An antibody Fv against the RNA-binding protein KhpA

The surface that this antibody covers on KhpA, an RNA-binding protein from Bacilli, runs from a loop across a helical face to the edge of a strand. It is rich in arginine and glutamine, with a few hydrophobic side chains and exposed backbone among them. All structures and outcomes described here come from computation, and none has been measured.

The target sequence is: MQKDVKELVLTIVKPLVTQPDEVSLELIEGEEFMEYHLKVAEGDIGRIIGRQGRIIQAIRTVVYFVPVEGKKVRLLVDQ

The starting Fv is: VH: QVQLVQSGAEVKKPGASVKVSCKAFGYTFTSYNIHWVRQAPGQGLEWVGWIIPRSGDTNYAQKFQGRVTMTRDTSISTAYMELSRLRSDDTAVYYCARFDQQFNYLDIWGQGTMVTVSS VL: DIQMTQSPSSVSASVGDRVTIACRASESIIKYLNWYQQRPGKAPQLLIYAADTLQSGVPSRFSGSGSGTDFTLTINSLQPEDFATYYCQQNFGESATFGGGTKLEIK

Here is the predicted structure of the unmutated complex.
């Protein structure tokens, strides 16, 4: 389940960026959330966020439907 | 500290134009978007439009199309809103606000600029 | 543009009361709904984002809920400093529209 979240995020993000080899995802367990920290090349940050945040909104909408046990998922783009 | 500082109050006659400035401090101006929101006396918040400082792209509320122009000067970290053909019902406080496109919210607001349109 | 309807337009309450403010969107905005507090004579301040997530520094007596078209802001145990106007705002579309506001008056 949590591995499914990581795999889904990477599968969505890598085709969207210009430097897919620079994409990484760090999982950090917080008190309320399992935080997935997405890192992309600096020049790709804008592509992942999109105008007015529409791309990252769409990614979160899909990712947050993955059924998980335990803490809720939060996807963050590291800047 | 992170803040937005706006130009001072303006008094205008109907038919004139006004240009309000909004200078950013304490953050990378081109990394966030700027929204403009107005509030007529005793009334609610009304969205005017946004600008993307990096590209200059804009989007305006339909009621302001053809009367509003939003620009920016990235060399001085400043956004501008110009409203033309002013009417008495344009009397309002005009706010600029920083939009964080990662989290989709307006987190830093300017102090507001009162624009009074009177004959 | 997506229409945002707030109710009630005003409410009178006493310190310690629980107050609930409703916001309805004209089409689904999923959870892309923010709440702002505006004290008299001040610029608005972000209170809640993503329908239910408190902004840093916001007291835990504030909470948000809802998804789709129907959203609620709740203040549990109203304090004197909560006397303000509250606005919902959608950030789902290319525009950003506000509700009409709810003025909270303390009896």
């Amino acid at each position: 389940m949590q591995k499914d979240v990581k795999e889904l995020v990477l599968t969505i993000v890598k085709p969207l960026v210009t430097q897919p080899d620079e994409v990484s995802l760090e999982l950090i367990e917080g008190e309320e959330f399992m935080e997935y920290h997405l890192k992309v090349a600096e020049g790709d940050i804008g592509r992942i966020i999109g105008r007015q945040g529409r791309i990252i909104q769409a990614i979160r909408t899909v990712v947050y439907f993955v059924p998980v046990e335990g803490k809720k998922v939060r996807l963050l783009v590291d800047q | 500290q992170v803040q937005l500082v706006q130009s001072g109050a303006e008094v205008k006659k109907p038919g004139a134009s006004v240009k309000v400035s909004c200078k950013a401090f304490g953050y990378t101006f081109t990394s966030y978007n700027i929204h403009w929101v107005r509030q007529a006396p005793g009334q609610g918040l009304e969205w005017v439009g946004w600008i993307i400082p990096r590209s200059g792209d804009t989007n305006y509320a339909q009621k302001f199309q053809g009367r509003v122009t939003m620009t920016r000067d990235t060399s001085i970290s400043t956004a501008y809103m110009e409203l033309s053909r002013l009417r008495s019902d344009d009397t309002a406080v005009y706010y600029c606000a920083r939009f964080d496109q990662q989290f989709n919210y307006l987190d830093i607001w300017g102090q507001g600029t009162m624009v009074t349109v009177s004959s | 543009d997506i229409q945002m309807t707030q109710s009630p337009s005003s409410v009178s309450a006493s310190v310690g009361d629980r107050v609930t403010i409703a916001c309805r969107a004209s089409e689904s905005i999923i959870k892309y709904l923010n709440w702002y507090q505006q004290r008299p004579g001040k610029a608005p301040q972000l209170l809640i984002y993503a329908a239910d997530t408190l902004q840093s520094g916001v007291p835990s007596r504030f909470s948000g809920s809802g998804s789709g078209t129907d959203f609620t802001l709740t203040i549990n145990s109203l304090q004197p400093e909560d006397f303000a106007t509250y606005y919902c705002q959608q950030n789902f579309g290319e525009s950003a529209t506000f509700g009409g506001g709810t003025k909270l008056e303390i009896k």

Numbering is sequential along each chain and follows no antibody scheme. At the start, heavy-chain N33, H35, W50 and F99 surround target Q52 in the loop, while CDR-H3 reaches target I49, R60, L76 and V77. The light chain meets target R51, R54, Q57 and T61. Each variant is built on and compared with the working design, the best found up to that point.

Heavy-chain Y105D is predicted to be deleterious. The tyrosine has no lasting contact with KhpA, yet the variant cannot be placed reliably on the target. Contacts do not explain this, though the ring may support the shape of CDR-H3.

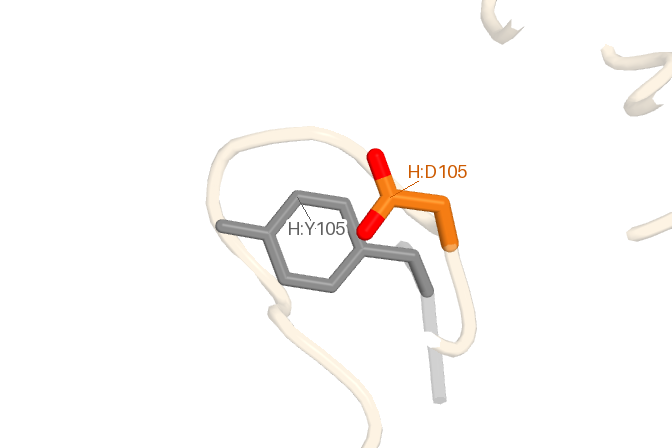
Heavy-chain Y105D, with the old side chain gray and the new one orange; target residues, blue in these close-ups, are too distant to appear here. Dashes in these pictures mark polar contacts in a single prediction; only those that persist from model to model count as bonds in the text.

Heavy-chain N33H+D57E+N104S is predicted to be neutral. The longer glutamate forms a salt bridge with target R51, but the histidine only grazes target Q52, and the serine keeps a hydrogen bond to the Q52 backbone while losing target Q57. Gains and losses may cancel, and the starting design stays.

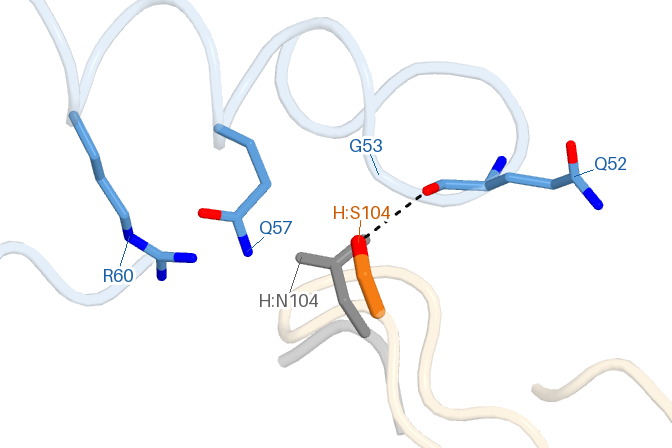
Heavy-chain N104S beside target Q52, G53, Q57 and R60.

Heavy-chain Q101F is expected to help and becomes the working design. In CDR-H3, the glutamine lay against target I49 and Q52. The phenylalanine retains I49 and adds a hydrogen bond from its backbone to target R60, while neighbouring contacts rearrange. An aromatic ring is plausibly a better partner for isoleucine than a polar amide is.

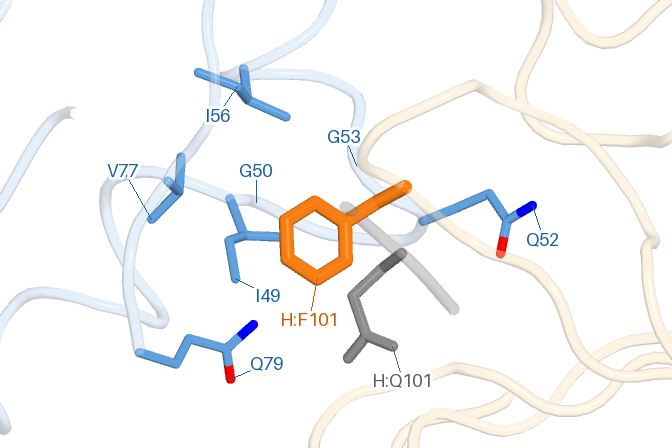
Heavy-chain Q101F among target I49, Q52, G53, I56 and V77.

Heavy-chain N104H is superior by the score and is carried forward. In this background the CDR-H3 asparagine only brushes target Q57, whereas histidine rests against target G53 and Q57 and hydrogen-bonds to R60. The larger polar ring appears to fill space along the helix.

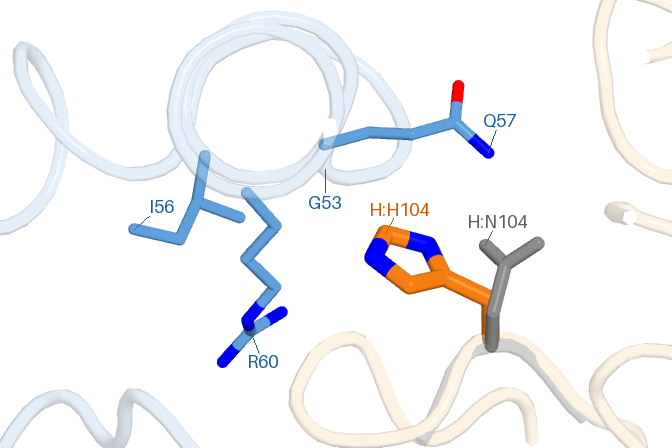
Heavy-chain N104H with target G53, I56, Q57 and R60.

At the same position, heavy-chain H104D is expected to hurt. Aspartate makes only glancing contact with target Q57 and R60, giving up the histidine's packing and hydrogen bond. Although its charge might suit arginine, no salt bridge forms to offset these losses.

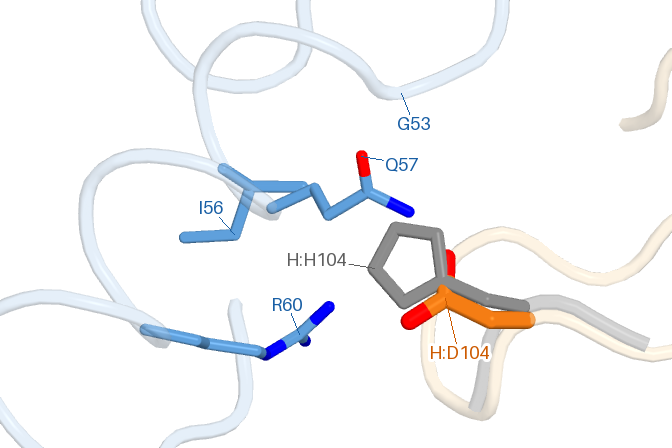
Heavy-chain H104D with target G53, I56, Q57 and R60.

Heavy-chain W50T, in CDR-H2, is predicted to be strongly deleterious. Tryptophan spans target R51 and Q52, but threonine reaches only Q52, and heavy-chain N33 and H35 lose their hydrogen bonds to that glutamine. The broad indole probably holds the target loop where these polar partners can engage it.

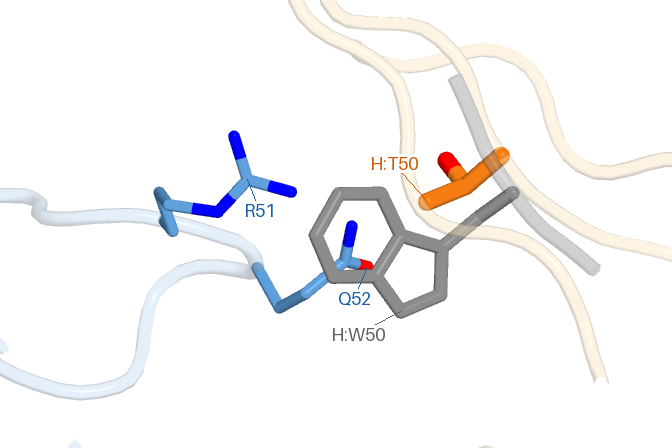
Heavy-chain W50T next to target R51 and Q52.

Light-chain Y32F is inferior by the score. The CDR-L1 ring still lies against target Q57, but the hydrogen bonds to the Q57 backbone and to target T61 disappear. Since the replacement removes only a hydroxyl, that group seems to be a useful anchor on the helix.

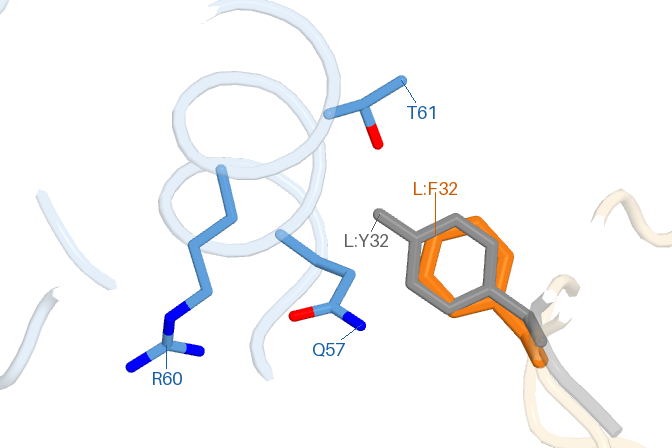
Light-chain Y32F facing target Q57, R60 and T61.

For light-chain F92A, in CDR-L3, the prediction is neutral. A hydrogen bond from this residue's backbone to target R54 is lost, and alanine merely skims target Q57. Neither that bond nor the ring appears essential, although the working design keeps phenylalanine.

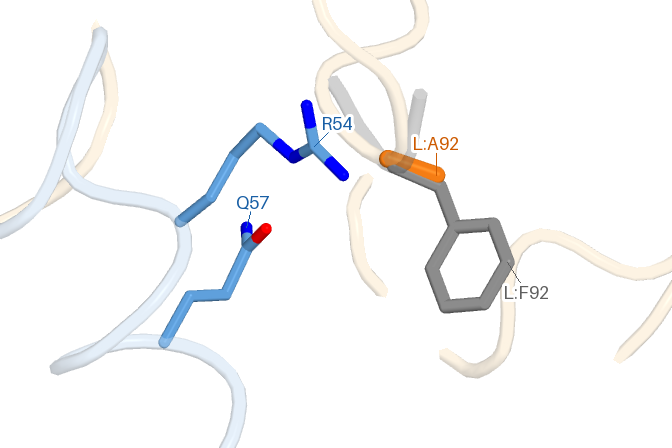
Light-chain F92A near target R54 and Q57.

Heavy-chain I52E+N59L+Q102N is predicted to be beneficial, and all three replacements enter the working design. In CDR-H2, glutamate gives up the isoleucine's contact with target R51, and leucine stays as marginal to R51 as the asparagine it replaces. In CDR-H3, the shorter amide preserves hydrogen bonds to target R60 and the V77 backbone, along with contact with L76, though its own backbone no longer bonds to R60. Elsewhere, heavy-chain S31 and R54 gain hydrogen bonds to target Q79. A small shift across the interface may underlie the gain, which cannot be assigned to any one replacement.

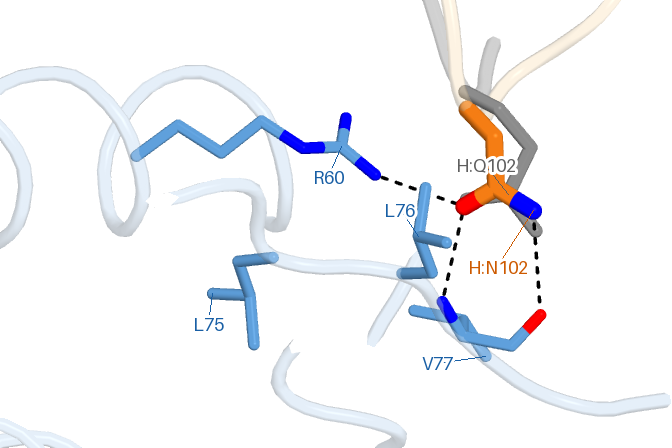
Heavy-chain Q102N alongside target R60, L75, L76 and V77.

Light-chain E94W is expected to hurt. Like the glutamate, tryptophan at this CDR-L3 position lies against target R51 and R54, but it cannot form the salt bridge to R51. Between these arginines, negative charge seems to be worth more than bulk.

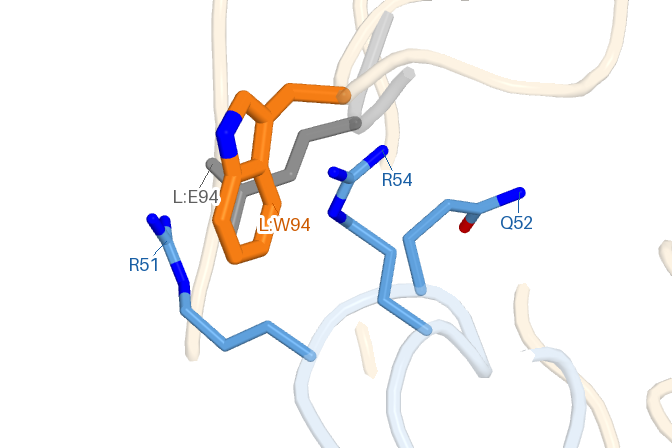
Light-chain E94W with target R51, Q52 and R54.

Heavy-chain H104D, made now in the updated working design, is predicted to be neutral. The histidine here hydrogen-bonds to the backbone of target Q52 and G53 and sits against G53 and Q57. Aspartate trades these contacts for a salt bridge with target R60. That bridge, absent in the earlier background, may explain why the same replacement is now tolerated. Histidine is retained.

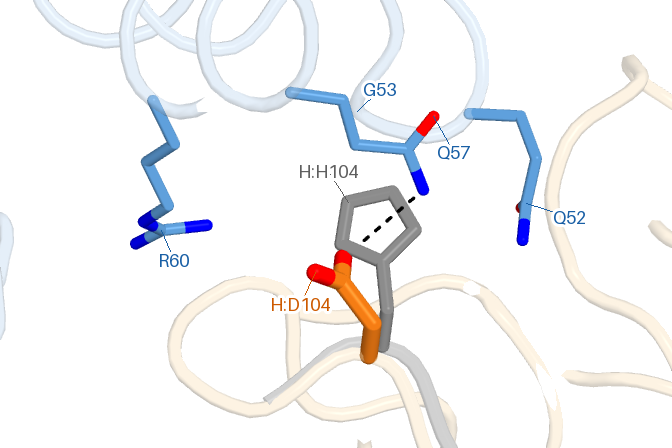
Heavy-chain H104D among target Q52, G53, Q57 and R60.

Heavy-chain N33Q+N102P together with light-chain G93S is far inferior by the score. No dependable arrangement of the complex emerges, so the new contacts are unknown. Proline lacks the amide with which heavy-chain N102 can engage target R60 and V77, and it also constrains the loop. The glutamine may disturb a hydrogen bond to target Q52, and the serine may crowd a spot close to target Q52 and R54. Any of these could be responsible.

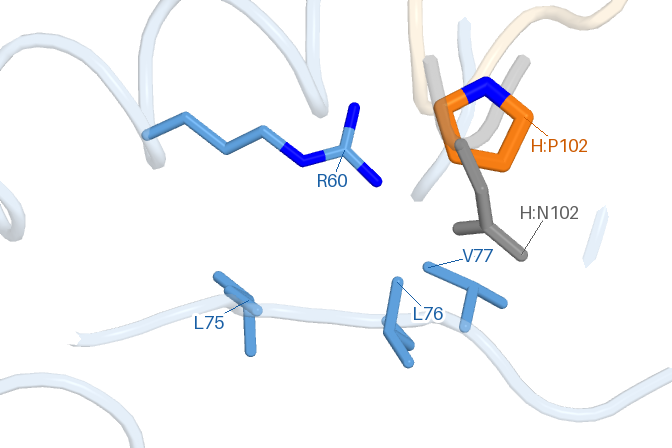
Heavy-chain N102P, laid onto the working design's pose, with target R60, L75, L76 and V77.

Heavy-chain F101S+N102G+F103L is expected to hurt severely. The original stretch of CDR-H3 runs from target I49, Q52 and G53 past R60 to R74, L76 and V77, and the variant has no trustworthy placement. Removing both rings and the amide probably costs packing, hydrogen bonds and loop rigidity together, but their shares cannot be separated.

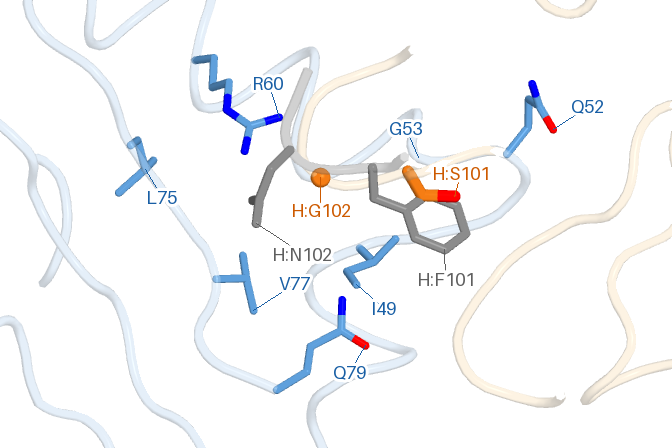
Heavy-chain F101S and N102G with target I49, Q52, G53, R60 and V77.

Heavy-chain S55N is level with the working design by the score and is not adopted. Neither serine nor asparagine makes a persistent contact from this CDR-H2 position, consistent with a mild polar exchange outside the interface.

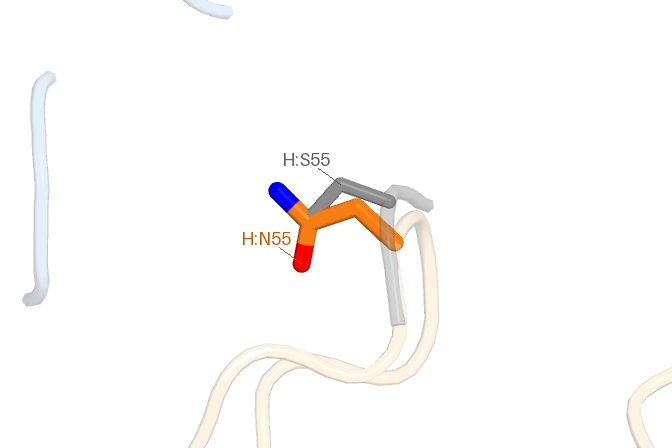
Heavy-chain S55N, with no target residue near enough to be drawn.

Heavy-chain F99G is predicted to be highly deleterious. The phenylalanine flanks target Q52, and with glycine the position of the antibody on KhpA becomes uncertain. The ring likely both walls in the glutamine and braces the base of CDR-H3.

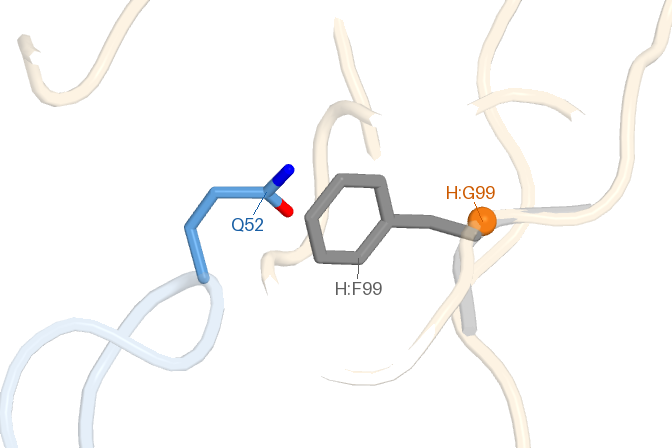
Heavy-chain F99G, laid onto the working design's pose, beside target Q52.

Heavy-chain H104N restores the starting residue and is predicted to be neutral. Asparagine loses the bonds to the backbone of target Q52 and G53 but stays against target Q57 and hydrogen-bonds to it. Histidine remains in the working design, although its earlier advantage seems to depend on the surrounding residues.

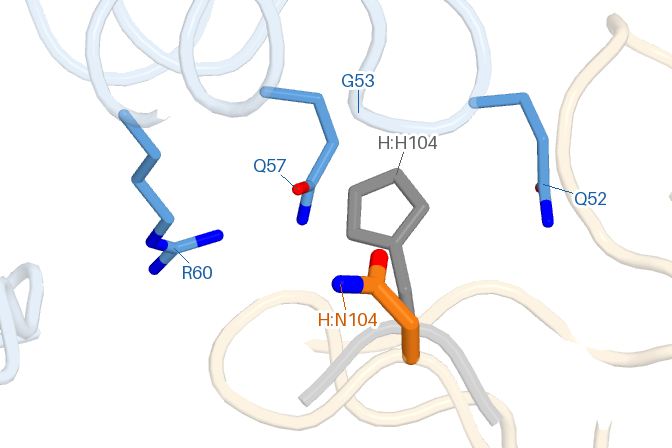
Heavy-chain H104N with target Q52, G53, Q57 and R60.

Heavy-chain E52H is inferior by the score. Neither side chain touches the target consistently, so direct contacts give no explanation. The effect may be indirect, since nearby heavy-chain R54 loses its hydrogen bond to target Q79, and the heavy-chain T58 backbone loses its bond to target R51.

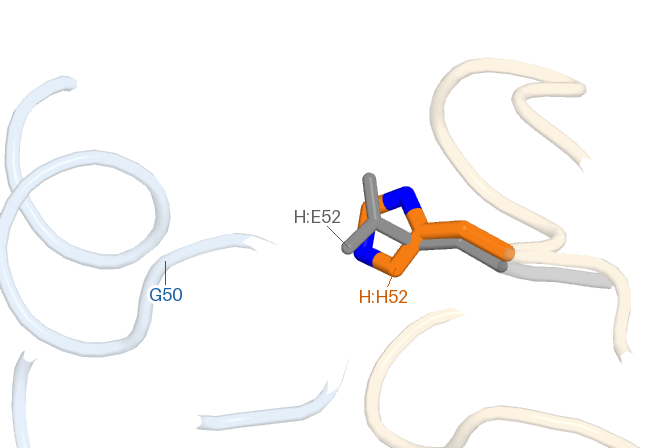
Heavy-chain E52H near target G50.

Heavy-chain F101Q, another return to a starting residue, is expected to hurt greatly. Glutamine keeps the contact with target I49 and the backbone hydrogen bond to target R60, but no longer covers target Q52 and G53. Because that bond survives, the advantage of phenylalanine more likely lies in the shape and hydrophobicity of its ring.

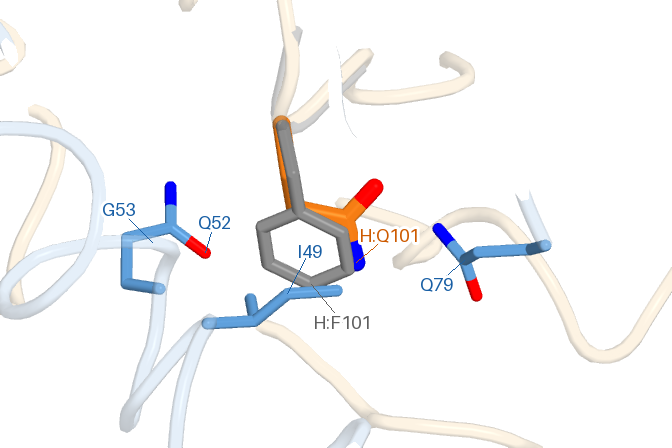
Heavy-chain F101Q among target I49, Q52, G53 and Q79.

The best design overall carries heavy-chain I52E+N59L+Q101F+Q102N+N104H with an unchanged light chain. It is far superior to the start by the score, and its interface is predicted with moderate confidence.

Its sequence is: VH: QVQLVQSGAEVKKPGASVKVSCKAFGYTFTSYNIHWVRQAPGQGLEWVGWIEPRSGDTLYAQKFQGRVTMTRDTSISTAYMELSRLRSDDTAVYYCARFDFNFHYLDIWGQGTMVTVSS VL: DIQMTQSPSSVSASVGDRVTIACRASESIIKYLNWYQQRPGKAPQLLIYAADTLQSGVPSRFSGSGSGTDFTLTINSLQPEDFATYYCQQNFGESATFGGGTKLEIK

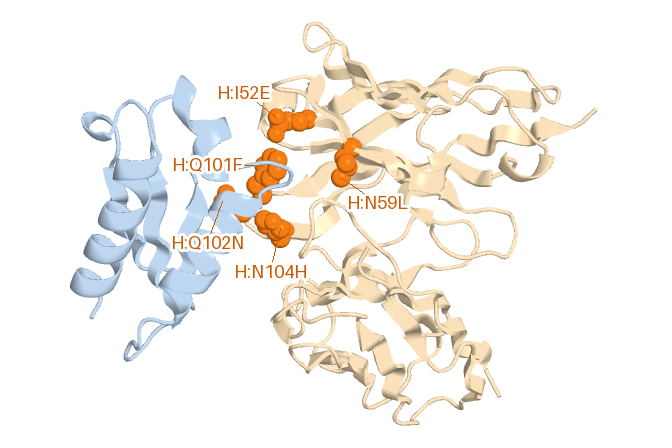
The whole final complex, with KhpA pale blue, the Fv pale orange and the side chains that differ from the start as orange spheres.

The predictions favor a binder that encloses the target loop in aromatic side chains. Heavy-chain W50 and F99 flank target Q52, and heavy-chain F101 covers target I49, Q52 and G53. Around this core, heavy-chain N33 and H35 hydrogen-bond to target Q52, an amide at heavy-chain 102 links target R60 and the V77 backbone, and heavy-chain F103 lies on the strand, although none of these was varied alone. On the light chain, the predictions favor a tyrosine at 32 for target Q57 and T61, and an acidic side chain at 94 for target R51.

Heavy-chain 104 is well served by histidine but accepts asparagine or aspartate in the final background, and heavy-chain 55 and light-chain 92 tolerate the replacements tried. The changes to avoid are replacing the core aromatics with small or polar residues, removing the light-chain hydroxyl or salt bridge, and remodelling the middle of CDR-H3 wholesale. Heavy-chain Y105 and E52 also deserve care, since replacing either is predicted to be deleterious even though neither holds a steady contact with KhpA.